The target is a phasin domain-containing protein, or possibly one domain of it. Its binding site is a long, largely hydrophobic surface formed by helices, with some polar side chains among the nonpolar ones.

Target sequence: MSTRIPQQLIDAQAASTRQLFSFSSKAFEGLENLTVLNLQVFKATLAENQALAMKAVTARPGELVALSASLVKPTAEKFAAYSRHVREILSEVQGGFSTTLQSQVQQHQRDAKVFVENLTKHAATGNDVVLTG

The starting design is a two-helix minibinder of 83 residues: SAEALAAFEKMIKQMEKEYEELMKEFEERKKRREERAGELSEEEVKEDVAELIQDSASEFMLFILKIQMDFYKWLLKLAAANA

Here is the predicted structure of the unmutated complex.
Amino acid sequence: MSTRIPQQLIDAQAASTRQLFSFSSKAFEGLENLTVLNLQVFKATLAENQALAMKAVTARPGELVALSASLVKPTAEKFAAYSRHVREILSEVQGGFSTTLQSQVQQHQRDAKVFVENLTKHAATGNDVVLTG
Amino acid sequence: SAEALAAFEKMIKQMEKEYEELMKEFEERKKRREERAGELSEEEVKEDVAELIQDSASEFMLFILKIQMDFYKWLLKLAAANA
Repeated sequence: MSTRIPQQLIDAQAASTRQLFSFSSKAFEGLENLTVLNLQVFKATLAENQALAMKAVTARPGELVALSASLVKPTAEKFAAYSRHVREILSEVQGGFSTTLQSQVQQHQRDAKVFVENLTKHAATGNDVVLTG
Repeated sequence: SAEALAAFEKMIKQMEKEYEELMKEFEERKKRREERAGELSEEEVKEDVAELIQDSASEFMLFILKIQMDFYKWLLKLAAANA
């Protein structure tokens, strides 16, 4: 009538529990970091658009054209920076994820990079015109 | 100058194109997640958290893109009307 829980079973349950807590902590940090990033971007976007609107309603026609042209490069940089920060957040979370999920995340990051590159390519064309014109 | 406004308008149209592509990818990813809904292994539940983060970032990017596109379209109309 001697029954003992083997130490190997206790050790395996402890390891599994620690892995679940580490995974949950990384996921929570990822969501928190994304929320902070999104709030920062949203607040900055509203403030920038308000300032631009105030300038635009009082601007002369030449000033309006210059103002509009000046937005092309910063807009591309804004989305590039956001995509980079999201990639950093996902990279921190991926430390505990499977290889399959890492491949799916990398595919989505490549798609975001293509989006930003297309926007940057068009912004660079606009910047060339603005810089020479 | 007409060239500067054309570059700005081209950027707005590119933003619209990327908005539509991002929306399509977001909806396709959501549909695939729903199709595999059912009994999931412990490993599959862990993988869904990273997809949640990705979906939340995509949803926010769509939100910001829409705000910027609408504002820039207003600015373009103002610049064109005063040219």

All structures and outcomes here come from computational prediction and scoring of the interface, and none is confirmed by experiment. Each variant is made from the incumbent, the best design so far, and compared with it. Mutated positions always belong to the binder.

The first mutation is F to L at position 63, on helix 2, where the ring rests against target F42. The score is essentially unmoved, so the starting design stays. The leucine finds no lasting partner, but binder I67 now meets target F42 and may make up for the lost ring.

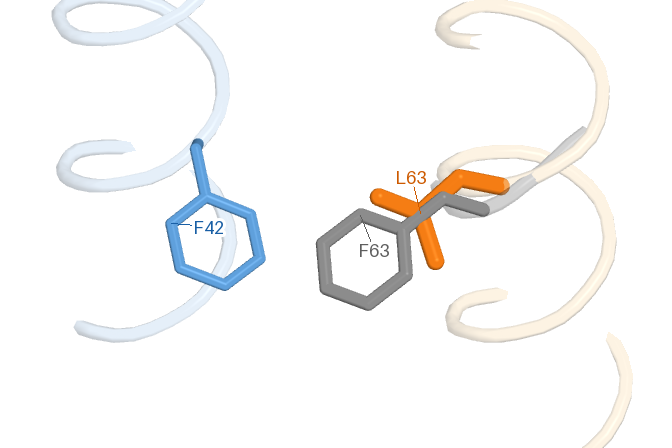
F to L at position 63, with the old side chain in gray, the new one in orange and target F42 in blue. Here and below, any dashes link polar atoms that lie close in one sampled model; the text counts only contacts that most of the models share.

The next variant pairs Y to D at position 19, on helix 1, with D to E at position 55, on helix 2. Neither original residue has a steady target contact. The pair is predicted to destabilize the complex greatly and is dropped. The binder sits differently, with its D19 unengaged and its E55 grazing target F115. Aspartate may weaken helix 1, but the two effects cannot be separated.

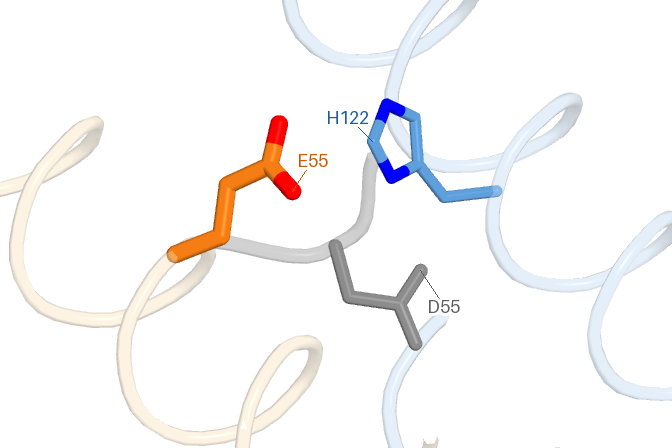
D to E at position 55 near target H122, with the old binder overlaid on the new pose.

E to N at position 42 comes with F to Y at position 60, both on helix 2. The glutamate has no regular partner, while the phenylalanine nestles among target N38, V41, F42 and Y82. This variant is far inferior by the score. The asparagine stays free, and the tyrosine hydrogen-bonds to the backbone of target N38 and F42. Those bonds may not repay the cost of burying a hydroxyl, though position 42 could contribute.

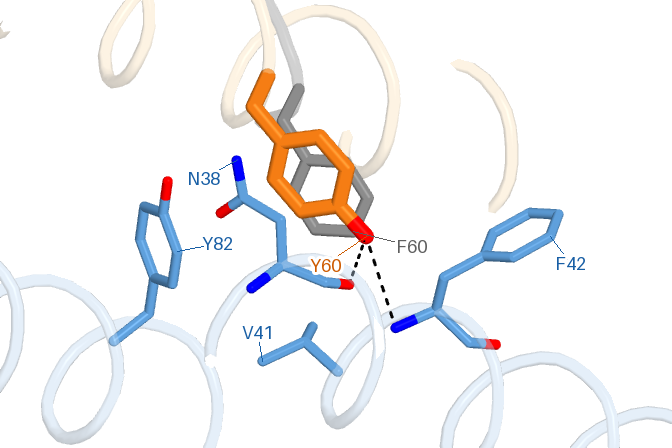
F to Y at position 60 among target N38, V41, F42 and Y82.

Q to L at position 68 replaces a helix 2 residue that touches target T45 and hydrogen-bonds to target N49. It is expected neither to help nor to hurt, and is not kept. The leucine lies against target T45, K78 and F79, so added nonpolar contact plausibly offsets the lost bond.

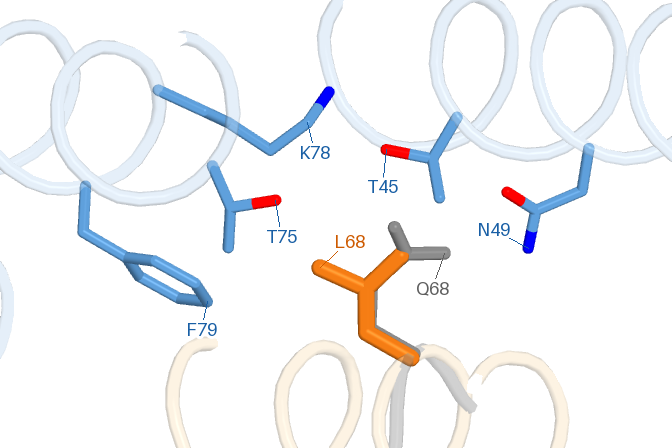
Q to L at position 68 with target T45, N49, T75, K78 and F79.

A turn away, L to F at position 65 alters a side chain that leans on target F79. The mutation is expected to hurt. The ring keeps that partner and reaches target F115, but the binder shifts and loses contacts with target V93 and P61. Extra bulk here may unseat distant parts of the helix.

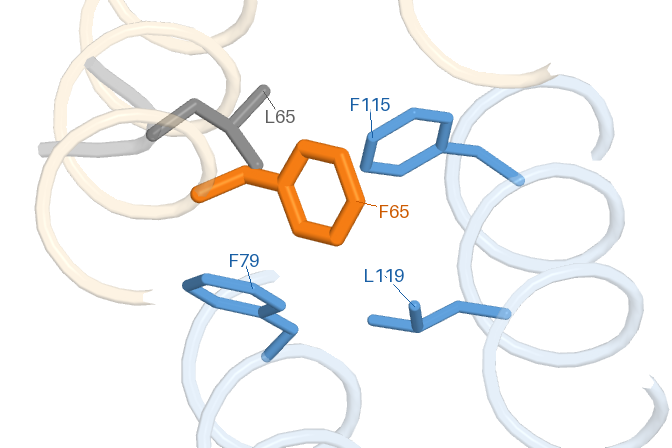
L to F at position 65 beside target F79, F115 and L119.

Another variant combines E to M at position 42, which lacks a steady partner, with F to Q at position 60, in the pocket of target N38, V41, F42 and Y82. By the score, it is inferior. The methionine only brushes target L101, and the glutamine retains just target N38, to which it hydrogen-bonds. As with tyrosine, a polar group seems a poor trade for a plain ring, although neither variant isolates position 60.

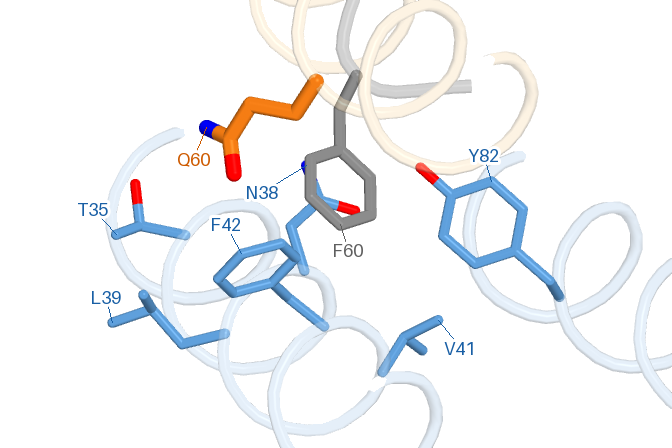
F to Q at position 60, with target residues including N38, V41, F42 and Y82.

A to P at position 57 is tried with L to A at position 65. On helix 2, the original alanine sits against target L34 and V86, and the leucine against target F79. Together the mutations are predicted to destabilize the complex severely. No reliable binding arrangement emerges, so there are no new contacts to read. Proline probably disrupts the helix, and shortening the leucine may add to the damage.

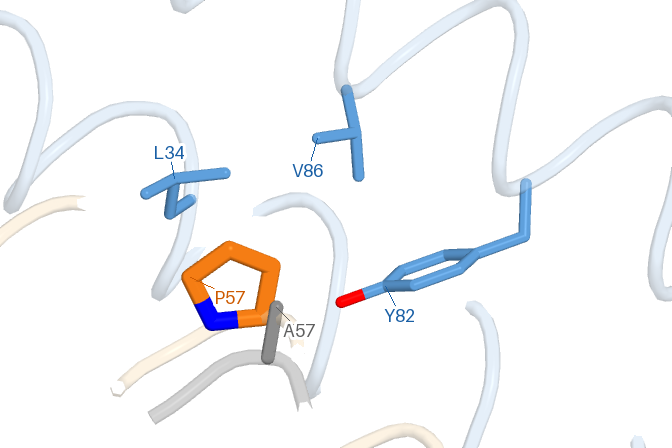
A to P at position 57 with target L34, Y82 and V86.

On helix 1, F to P at position 8 removes a ring that touches target S68 and L71. The variant is about level by the score, and the incumbent stands. The proline makes no steady contact, while binder F71 picks up target L71 and binder Y72 picks up target S68. Helix 2 seems to cover the vacancy, though a few other contacts lapse.

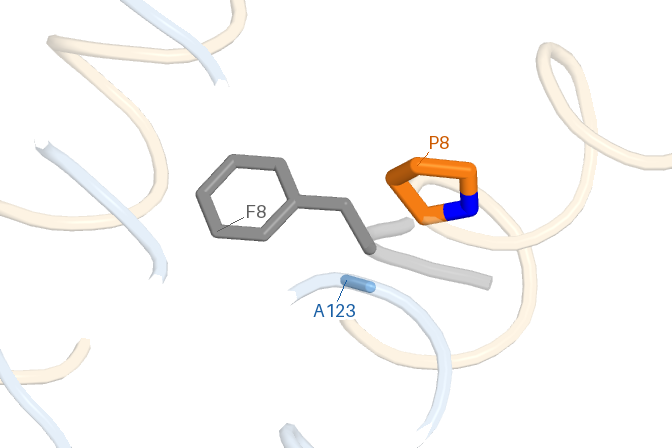
F to P at position 8 with target A123, the old binder superimposed on the new pose.

K to Y at position 10, a helix 1 contact of target H122, accompanies A to L at position 57, which faces target L34 and V86. The combination is expected to hurt badly. The binder can no longer be placed with confidence. Leucine may be too large where the helix runs close to the target, but the tyrosine cannot be excluded as a cause.

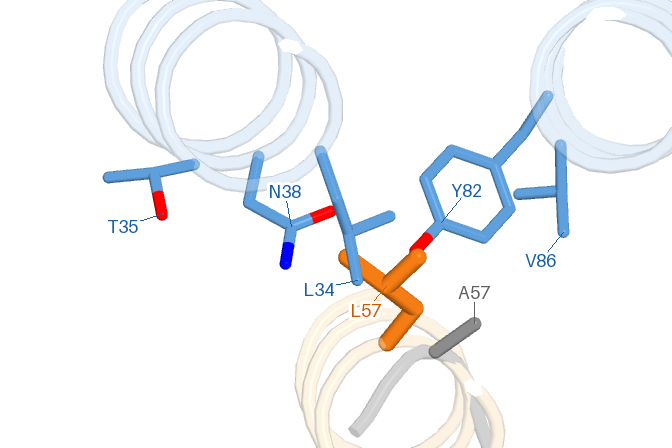
A to L at position 57, overlaid on the earlier pose, among target L34, T35, N38, Y82 and V86.

A to F at position 57 and F to L at position 60 change neighboring turns, the first against target L34 and V86 and the second against target N38, V41, F42 and Y82. The result is far inferior by the score, and its placement is uncertain. Three different replacements of binder A57 share this fate, which suggests a need for alanine's small size and helical preference, although each came with a second mutation.

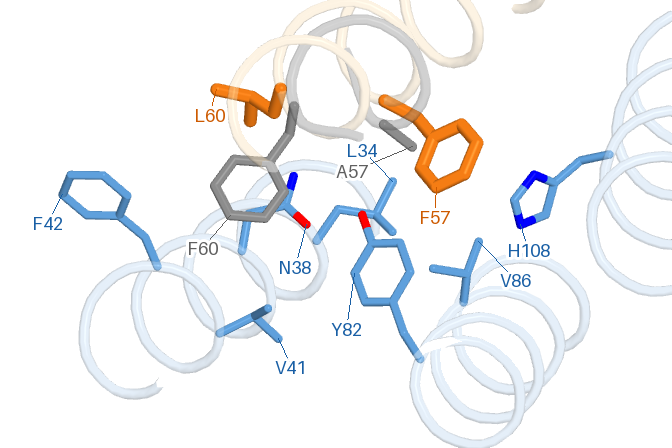
A to F at position 57 and F to L at position 60, with target residues including L34, F42, Y82 and V86.

Y to Q at position 72 joins K to A at position 77, toward the end of helix 2. The tyrosine touches target L71 and T75 and hydrogen-bonds to the latter, while the lysine has no steady partner. This pair is predicted to stabilize the complex, and both mutations pass into the new incumbent. In a shifted pose, the glutamine hydrogen-bonds to the side chain and backbone of target S68 and touches target L71, L119 and H122. Binder Q68 takes over the bond to target T75. These polar pairings may explain the gain, though the alanine, which remains unengaged, could act by favoring the helix.

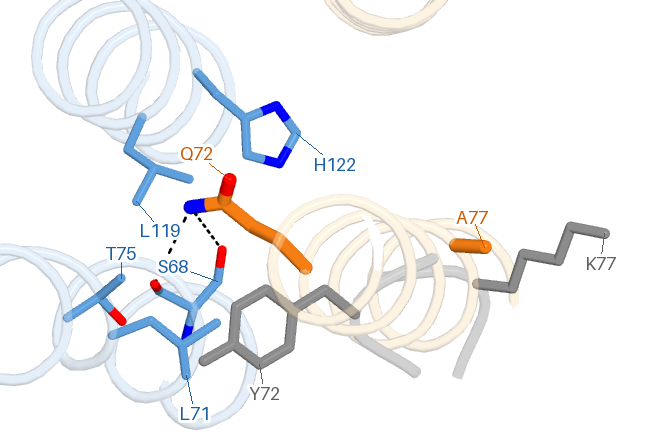
Y to Q at position 72 and K to A at position 77, with target S68, L71, T75, L119 and H122.

A to L at position 50 enlarges a helix 2 residue that touches target Q94. The variant is far superior by the score and becomes the incumbent. The leucine spans target L90, V93 and Q94, probably covering hydrophobic surface that alanine cannot reach. The pose also shifts, giving up some contacts but bringing binder L5 onto target V57 and binder F8 onto target Q50 and A53, so helix 1 may supply part of the benefit.

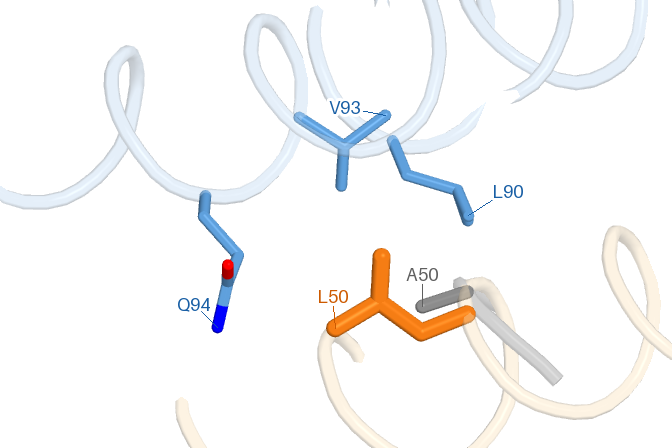
A to L at position 50 beside target L90, V93 and Q94.

L to I at position 5 reshapes the helix 1 residue now resting on target V57. It is expected to hurt a great deal. The isoleucine merely skims target V65, and binder I12 and Y19 lose their holds on target L46 and L39, respectively. Branching nearer the backbone may disturb the seating of helix 1, outweighing contacts gained on helix 2.

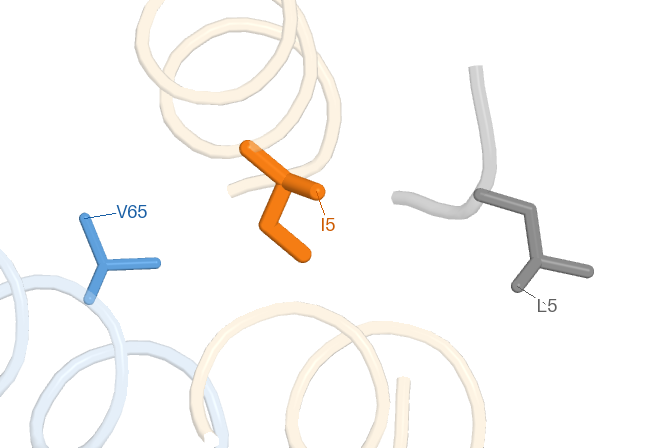
L to I at position 5 near target V65, with the old binder overlaid on the new pose.

Early in helix 2, K to L at position 46 replaces a lysine lying against target F97. Predicted stability is about unchanged, and the lysine stays. The leucine touches target V93 and Q94 as well as F97. Perhaps the lysine's hydrocarbon stem already provides the packing that matters.

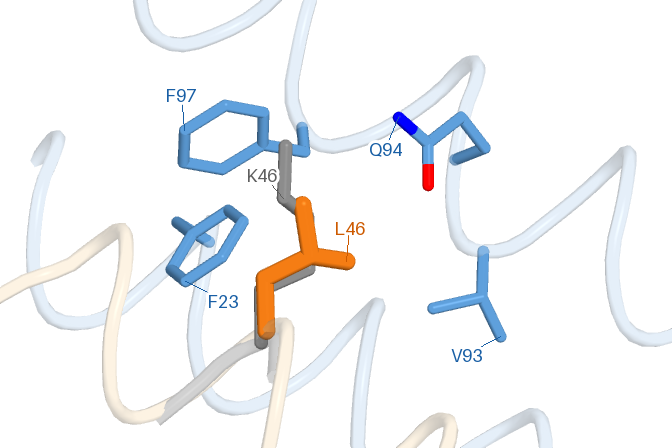
K to L at position 46 with target F23, V93, Q94 and F97.

One turn along, V to F at position 49 changes a residue tucked against target A27, F28 and L31. This is predicted to destabilize the complex. The ring trades target F28 for F23, while binder R33 loses target F28 and binder E42 loses target F23. The larger side chain probably crowds a patch that valine already fits.

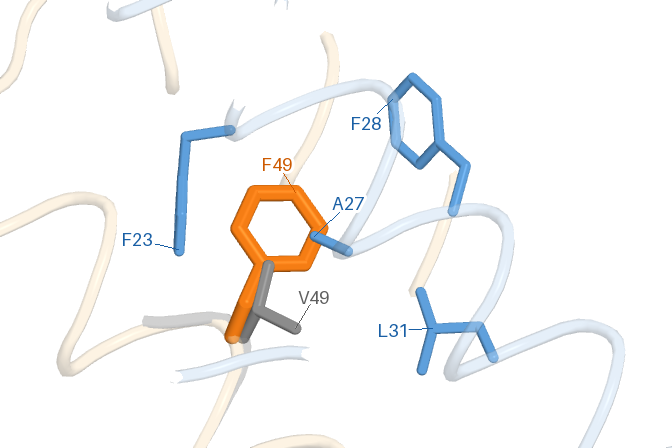
V to F at position 49 with target F23, A27, F28 and L31, the old binder superimposed on the new pose.

M to Q at position 15 alters a helix 1 residue in only light contact with target F42 and L46. The variant is inferior by the score and is set aside. The glutamine meets target H122 instead, and contacts elsewhere with target F23, F28 and T75 lapse. An amide may suit methionine's nonpolar surroundings poorly, though that does not readily explain the distant losses.

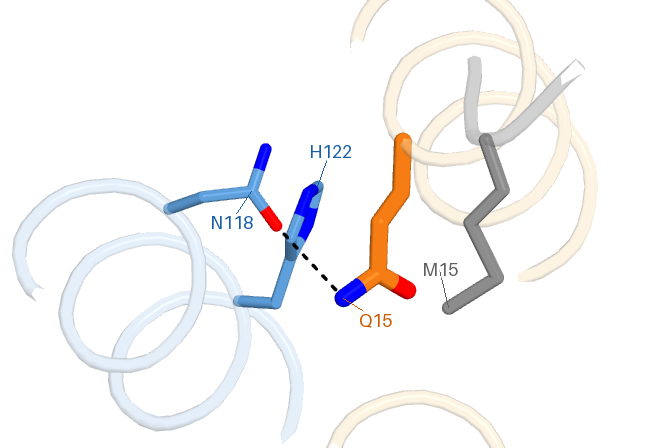
M to Q at position 15 near target N118 and H122, with the old binder overlaid on the new pose.

The best design overall carries A to L at position 50, Y to Q at position 72 and K to A at position 77. It is far superior to the start by the score, and its interface is predicted with confidence.

Final sequence: SAEALAAFEKMIKQMEKEYEELMKEFEERKKRREERAGELSEEEVKEDVLELIQDSASEFMLFILKIQMDFQKWLLALAAANA

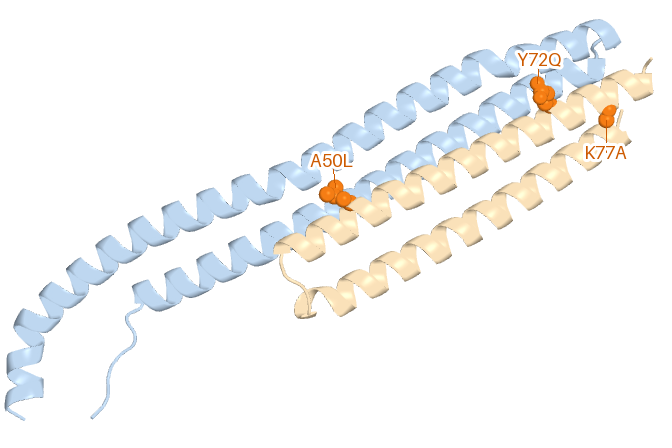
The final complex, with the target in pale blue, the binder in pale orange and side chains that differ from the start as orange spheres.

The predictions favor a binder that lays a hydrophobic stripe of helix 2 along this target, with each side chain sized to its place. That means a compact valine at position 49, a leucine at 50 to reach target L90 and V93, and leucine over phenylalanine at 65. Paired mutations also point, less directly, to alanine at 57 and phenylalanine at 60. Farther along, binder Q68 and Q72 offer hydrogen bonds to target N49, T75 and S68, although leucine at 68 does about as well in the starting design. On helix 1, the predictions prefer leucine at 5 and methionine at 15, and the final pose places binder F8, I12 and Y19 against the target too.

They argue against proline or bulk at 57, polar groups at 15 and 60, aromatic rings at 49 and 65, and isoleucine at 5. Extra contacts alone do not promise stronger predicted binding, as position 46 shows, so each mutation is best judged by how the whole binder sits afterward.